Scientist: The target is a bacterial NYN domain-containing protein: MDRCAVFIDGGYVAKLLSNNFDGARIDYSKFVQHVLQGSDVLRTYYYDCPPYQSSHPTEEEAQRFAGKEKFFNALSRLPRFQVRQGKLERRGTAPNFVFQQKRVDILLGVDMVELAATRQIQKAILIAGDSDFVPAIEAVKRHGVLTVLWHGPHIRGPGNTVHDELWDQFDERFEIDLAVVAGSAPQQSR

The starting minibinder is: DEYLIVVYPAEEAAKEIKELKRVARVLSKHFPGKVKLYEKEIDGYKAYILEFNGEVVYPVFAE

Here is the predicted structure of the unmutated complex.
Amino acid sequence: MDRCAVFIDGGYVAKLLSNNFDGARIDYSKFVQHVLQGSDVLRTYYYDCPPYQSSHPTEEEAQRFAGKEKFFNALSRLPRFQVRQGKLERRGTAPNFVFQQKRVDILLGVDMVELAATRQIQKAILIAGDSDFVPAIEAVKRHGVLTVLWHGPHIRGPGNTVHDELWDQFDERFEIDLAVVAGSAPQQSR
Amino acid sequence: DEYLIVVYPAEEAAKEIKELKRVARVLSKHFPGKVKLYEKEIDGYKAYILEFNGEVVYPVFAE
Repeated sequence: MDRCAVFIDGGYVAKLLSNNFDGARIDYSKFVQHVLQGSDVLRTYYYDCPPYQSSHPTEEEAQRFAGKEKFFNALSRLPRFQVRQGKLERRGTAPNFVFQQKRVDILLGVDMVELAATRQIQKAILIAGDSDFVPAIEAVKRHGVLTVLWHGPHIRGPGNTVHDELWDQFDERFEIDLAVVAGSAPQQSR
Repeated sequence: DEYLIVVYPAEEAAKEIKELKRVARVLSKHFPGKVKLYEKEIDGYKAYILEFNGEVVYPVFAE
């Protein structure tokens, strides 16, 4: 079996579940087991940012922030899971720059390329839909690493969840459909 | 698209700057000519700025 790493764009998955699967929840351990398809995993990397908070957060904003932190902590305790967080400015006297959306994506791409270049993996599994990952995938392929994409609905027109440029780059592609989401549902809590 | 900017204390900034430099090195190796890493003073804070393909993608602000 090929040793692989799994790279999860957390924002992509959250948006997919919310927009395309009626706010369904998944157990990330079950989900990763499914996308691995029996491959030997080095590590699963989950990439996300804390939710936005204003400088004077509402109770709702504070609750979302605390809930997201609890979620990240739970993920980081899973075997062979590593949470990599982007940073959002919560406070400061600093200027008008806004850089949120590139930080997480570039970190993911760099980690993937570095693992491929140092020969730590033979397969890279990405869960994402954004064409910003294309340069990283091209680099990963140049290192002889098999590339696998898991993406939401791939359709022409409204409701599409994956760019054709990204989809076209991968050696193998699989859709996250209702069966995958349902099969990854959390067990009934204690 | 408004975000709060995080300014790190000097000790924490060193860790974040180390990660920024790693990111820049990996990008420079695989995408030569597309990476700029520079320092700039913004509103009294030292900012370490990474650009990739002409876009700022990884800023770190320090006291």

All structures here, and all verdicts on whether binding rises, falls or holds, are computed rather than measured.

Is the binder's E16Y+R22L+V26F+I42F variant stronger than the start?

Colleague: No, it is predicted to be weaker. Binder R22 originally forms salt bridges with target D111 and E114, and binder V26 rests against target V110, V113 and E114. The variant cannot be placed reliably. Lost charge pairing or crowding could be responsible, but no replacement is isolated.

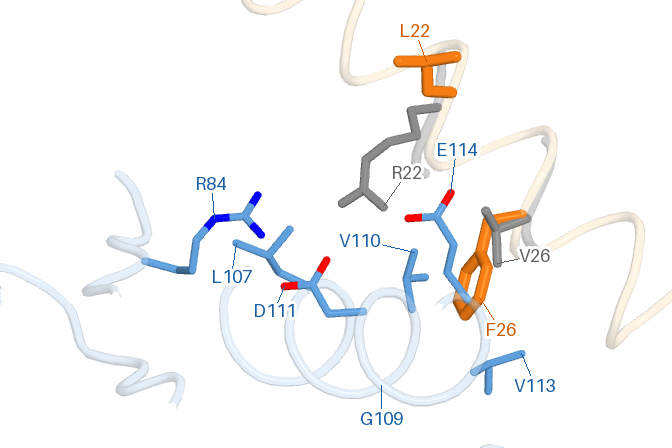
V26F+R22L overlaid on the earlier pose near target V110, D111 and E114, with old side chains gray, new ones orange and target residues blue. Dashes in these pictures mark polar contacts in a single prediction; the text goes by what most predictions agree on, which may be fewer bonds.

Scientist: Which direction does binding move with E19L?

Colleague: Downward, in the prediction. Leucine cannot keep binder E19's salt bridge to target R84, and no dependable pose emerges. That suggests the acid matters.

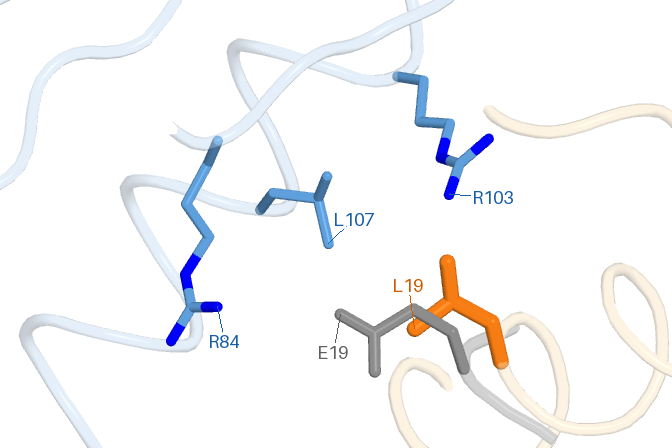
E19L near target R84, R103 and L107.

Scientist: What's the predicted effect of E2D+L4I+P59T?

Colleague: Neutral, so the start remains the incumbent. The binder shifts: its residue 4 trades target S55, E89 and R91 for Y52, and its residue 59 leaves target F99. These contacts appear exchangeable.

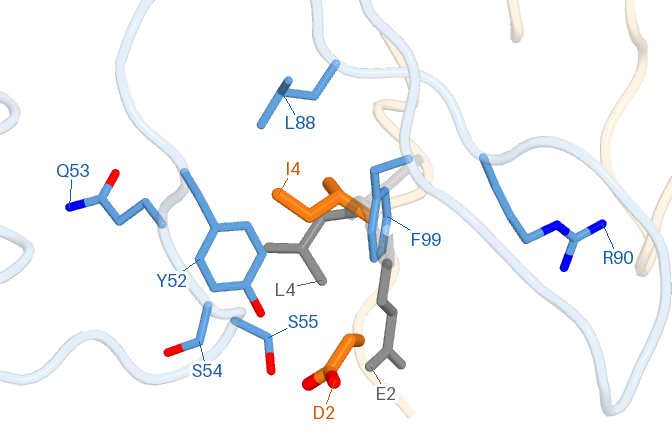
L4I+E2D with target Y52, S55 and R90.

Scientist: Characterise the binding outcome of I5L+V6A+P59I.

Colleague: Essentially unchanged predicted binding, so none is kept. Binder residues 6 and 59 still meet target E89 and F99, respectively, and binder residue 5 stays peripheral.

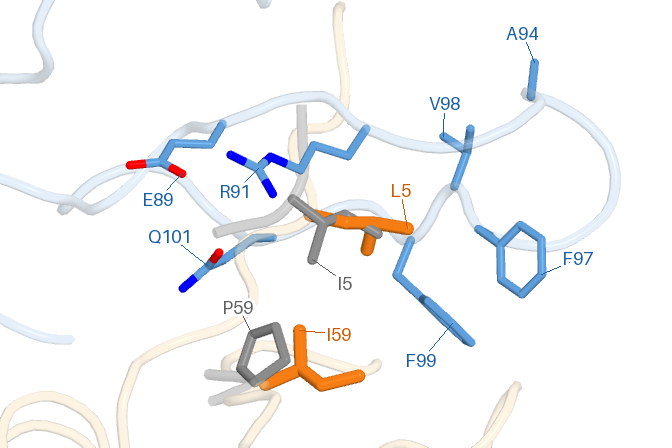
I5L+P59I near target E89, R91 and F99.

Scientist: Does V6I+E55A+V57L+P59Y undermine what the incumbent does well?

Colleague: Yes, predicted binding falls, and the pose is uncertain. Alanine removes binder E55's salt bridge to target K102, while larger side chains may fit poorly against target E89, F99 and I106. Their effects cannot be separated.

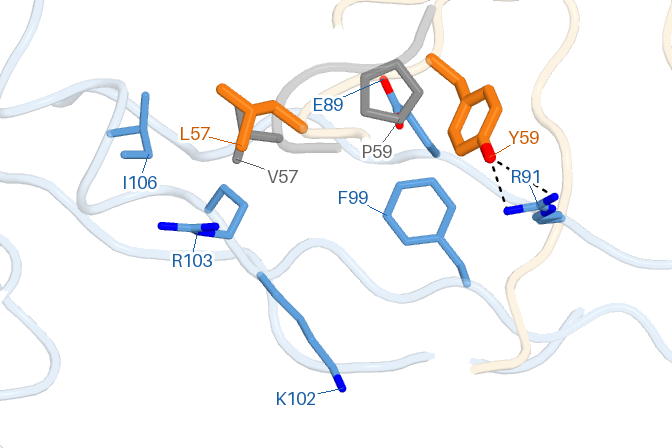
V57L+P59Y near target F99, K102 and I106.

Scientist: Is the I5V variant a stronger binder than the incumbent?

Colleague: No, it is modelled as equivalent and is not kept. The smaller loop residue settles against target R90, which isoleucine only grazes, without evident benefit.

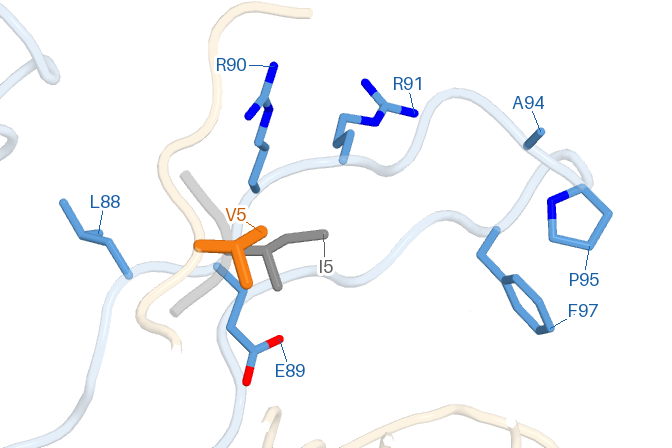
I5V near target R90 and R91.

Scientist: Which direction does binding move with L4P+E39T+I42V+F61Y?

Colleague: Sharply upward in the prediction, making this the incumbent. None of the new residues holds a steady target contact. Instead the pose shifts: binder F31 gains target V113 and A136, and binder H30 gains a backbone hydrogen bond with target R142. The benefit may be indirect, perhaps through proline restricting the loop, but no single replacement earns the credit.

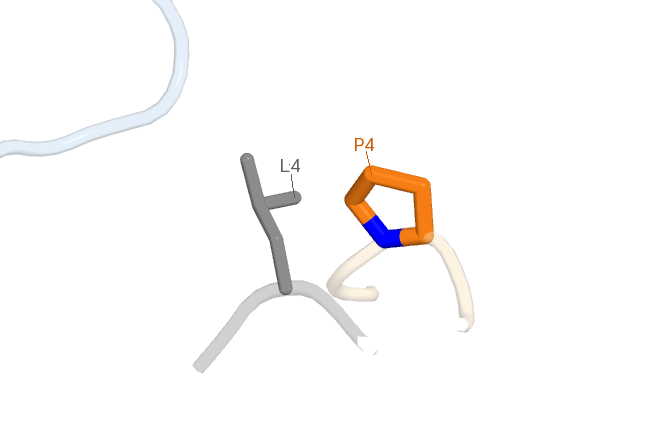
L4P, with the old binder overlaid on the new pose and no target residue close enough to draw.

Scientist: What does Y3W+H30E+E55Y do to predicted binding?

Colleague: Lowers it. Binder E30 gains a salt bridge to target R142, but binder residue 55 loses its bridge to target K102. The binder's F31 also leaves target V113 and A136, and its V57 leaves target I106. The new charge pair apparently cannot repay those losses.

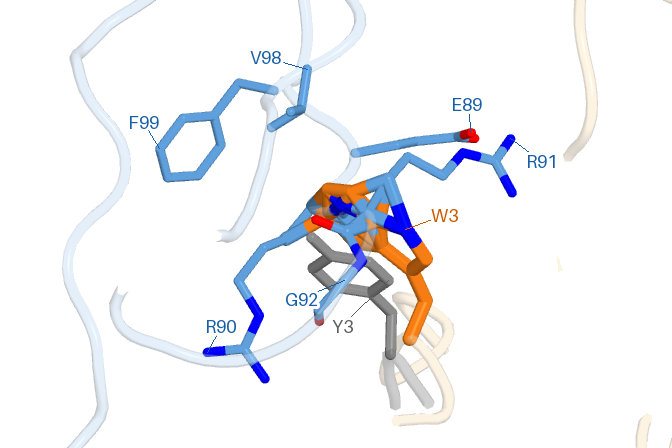
Y3W near target R90, R91 and V98, with the old binder overlaid on the new pose.

Scientist: Characterise the outcome of D1M+E19R+V56I+Y58F.

Colleague: Severely impaired predicted binding. Binder residue 19, now positive, loses its bridge to target R84, and binder residue 58 moves from target R103 to K87. The charge reversal is a plausible culprit given E19L, though this step doesn't isolate it.

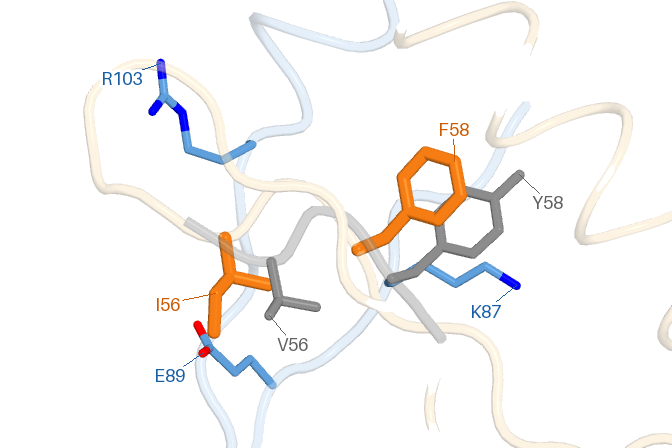
V56I+Y58F near target K87, E89 and R103.

Scientist: Does E19R+V23G+H30N+F31I undermine the incumbent's strengths?

Colleague: Yes, predicted binding drops steeply. Binder R19 sits against the like-charged target R84, binder G23 scarcely reaches target V110, and binder I31 retains only A136 of the target patch that phenylalanine covers. Repulsion and thinner packing probably both contribute.

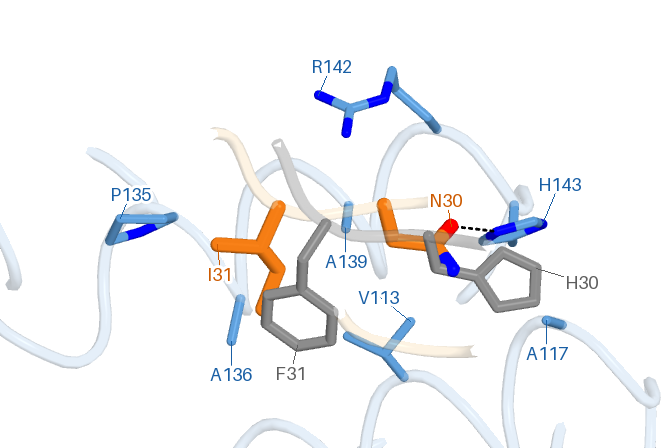
H30N+F31I near target V113, A136, R142 and H143.

Scientist: Is the V26S variant stronger than the incumbent?

Colleague: No, it is predicted to be much weaker. Serine hydrogen-bonds to target E114 but loses target V113, and the pose shifts. Even new salt bridges elsewhere don't compensate, suggesting this helix position needs nonpolar contact with the target's valines.

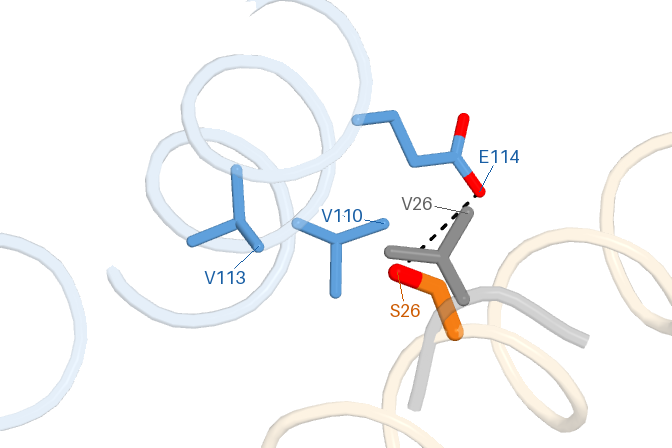
V26S beside target V110, V113 and E114.

Scientist: Which way does binding move with D1N?

Colleague: Nowhere; the prediction stays flat and the incumbent stands. Neither side chain at this end of the binder steadily engages the target.

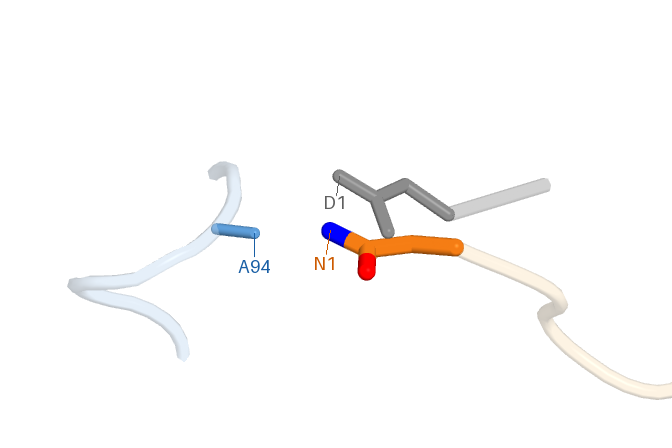
D1N with target A94.

Scientist: What's the predicted effect of E19D?

Colleague: Positive, and it is carried forward. The shorter acid keeps the bridge to target R84. As the pose adjusts, binder E16, D43 and E55 gain bridges to target K102, R90 and R103, respectively, though binder Y58 leaves R103. Aspartate's shorter reach may favor a register with better charge pairing.

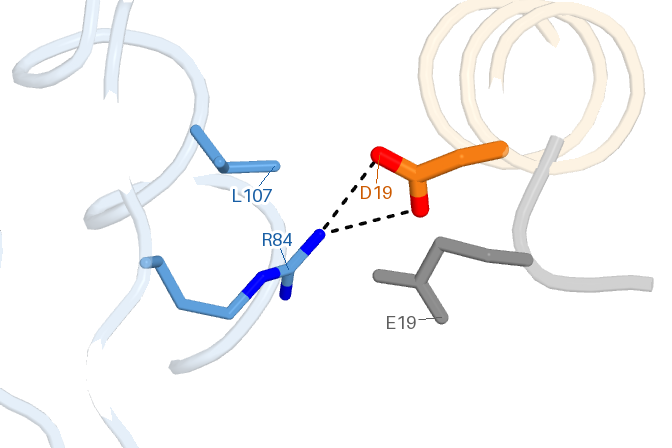
E19D beside target R84 and L107.

Scientist: Characterise the binding outcome of I5P+F31L+F52H.

Colleague: Improved predicted binding, giving a new incumbent. Yet each replaced residue loses contact: P5 leaves target R90, L31 keeps just target V113 and A136, and H52 only brushes target I106. Elsewhere, binder V6 gains target F99, binder H30 gains target A117, and binder E16 switches to target K87. The contacts don't clearly explain the gain.

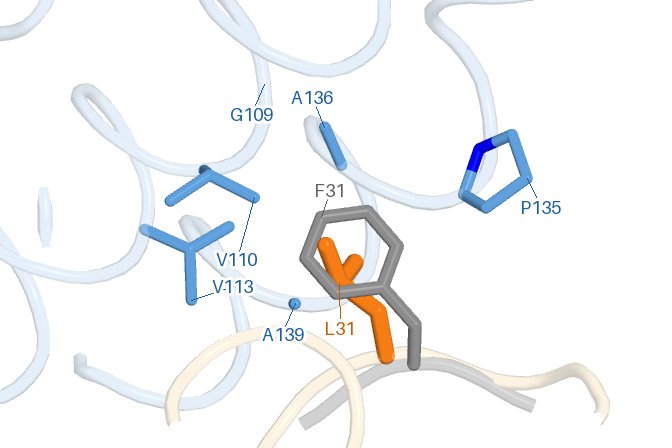
F31L near target V110, V113, P135 and A136.

Scientist: Does Y3I+D19W+R22W+D43N undermine what the incumbent does well?

Colleague: Yes, badly, according to the prediction, and no trustworthy pose remains. This step removes the charges that pair with target R84, D111, E114 and R90, along with the ring lying against target F65 and E69. The combined loss is probably too much.

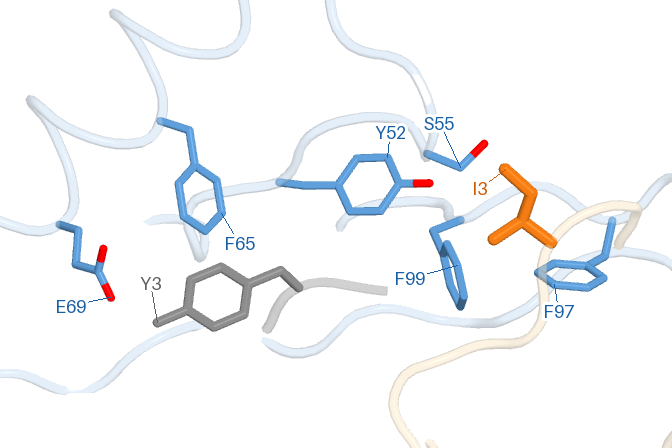
Y3I overlaid on the earlier pose near target F65 and E69.

Scientist: Is E2V+R22I+L31F a stronger binder than the incumbent?

Colleague: No, it is computed to be far weaker. Binder F31 recovers its broad hydrophobic contact, but binder I22 cannot bridge to target D111 and E114, and packing against target F99 and R90 slips. Losing arginine is a likely cause, though it is not tested alone.

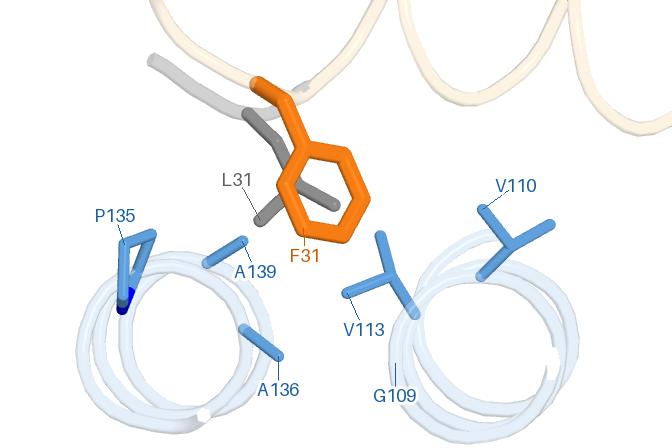
L31F near target V110, V113, P135 and A136.

Scientist: Which direction does binding move with E16L+R22K+E55F?

Colleague: Steeply downward, as modelled. Binder K22 preserves the bridges to target D111 and E114, but binder residues 16 and 55 lose theirs to target K87 and R103, and binder D43 parts from target R90. That points toward the missing acids, without proving lysine harmless.

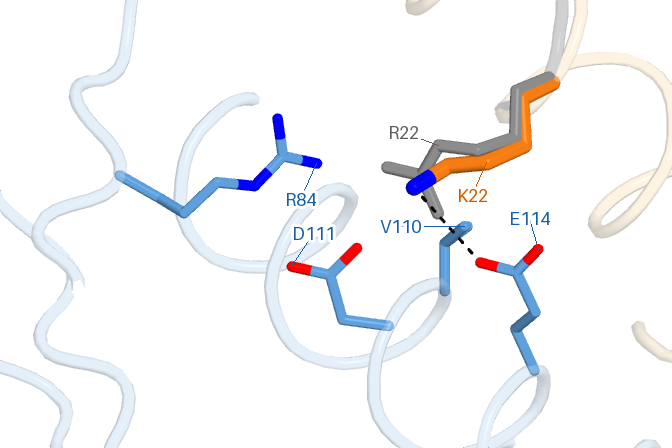
R22K near target R84, D111 and E114.

Scientist: Which design comes out best overall?

Colleague: The one carrying L4P+I5P+E19D+F31L+E39T+I42V+F52H+F61Y, with a confidently modelled interface and far better predicted binding than the start: DEYPPVVYPAEEAAKEIKDLKRVARVLSKHLPGKVKLYTKEVDGYKAYILEHNGEVVYPVYAE

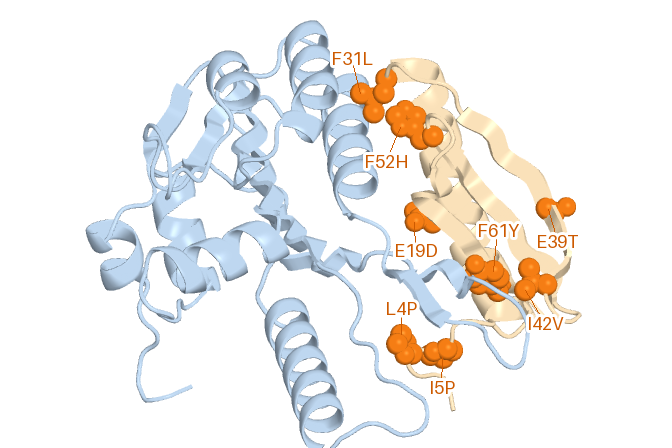
The final complex, with the target pale blue, the binder pale orange and side chains differing from the start as orange spheres.

Scientist: What does this target want from a binder?

Colleague: The predictions favor a nonpolar helix face bordered by complementary charges. Binder V23, V26, L27, H30 and the following L31 cover the target patch formed by I106, V110, V113, A117 and A136. Alongside, the binder strand carrying V56 through Y61 lies against target K87, E89, K102 and I106.

The clearest preferences come from single replacements: valine over serine at binder position 26, and an acid at 19 facing target R84, with aspartate ahead of glutamate. Combined replacements suggest, less firmly, keeping binder R22 opposite target D111 and E114, and binder acids at 16, 43 and 55 opposite target K87, R90 and R103.

The predictions disfavor swapping those charges for hydrophobic groups, facing target R84 with a positive residue, or thinning the helix's nonpolar face, even when new contacts appear elsewhere.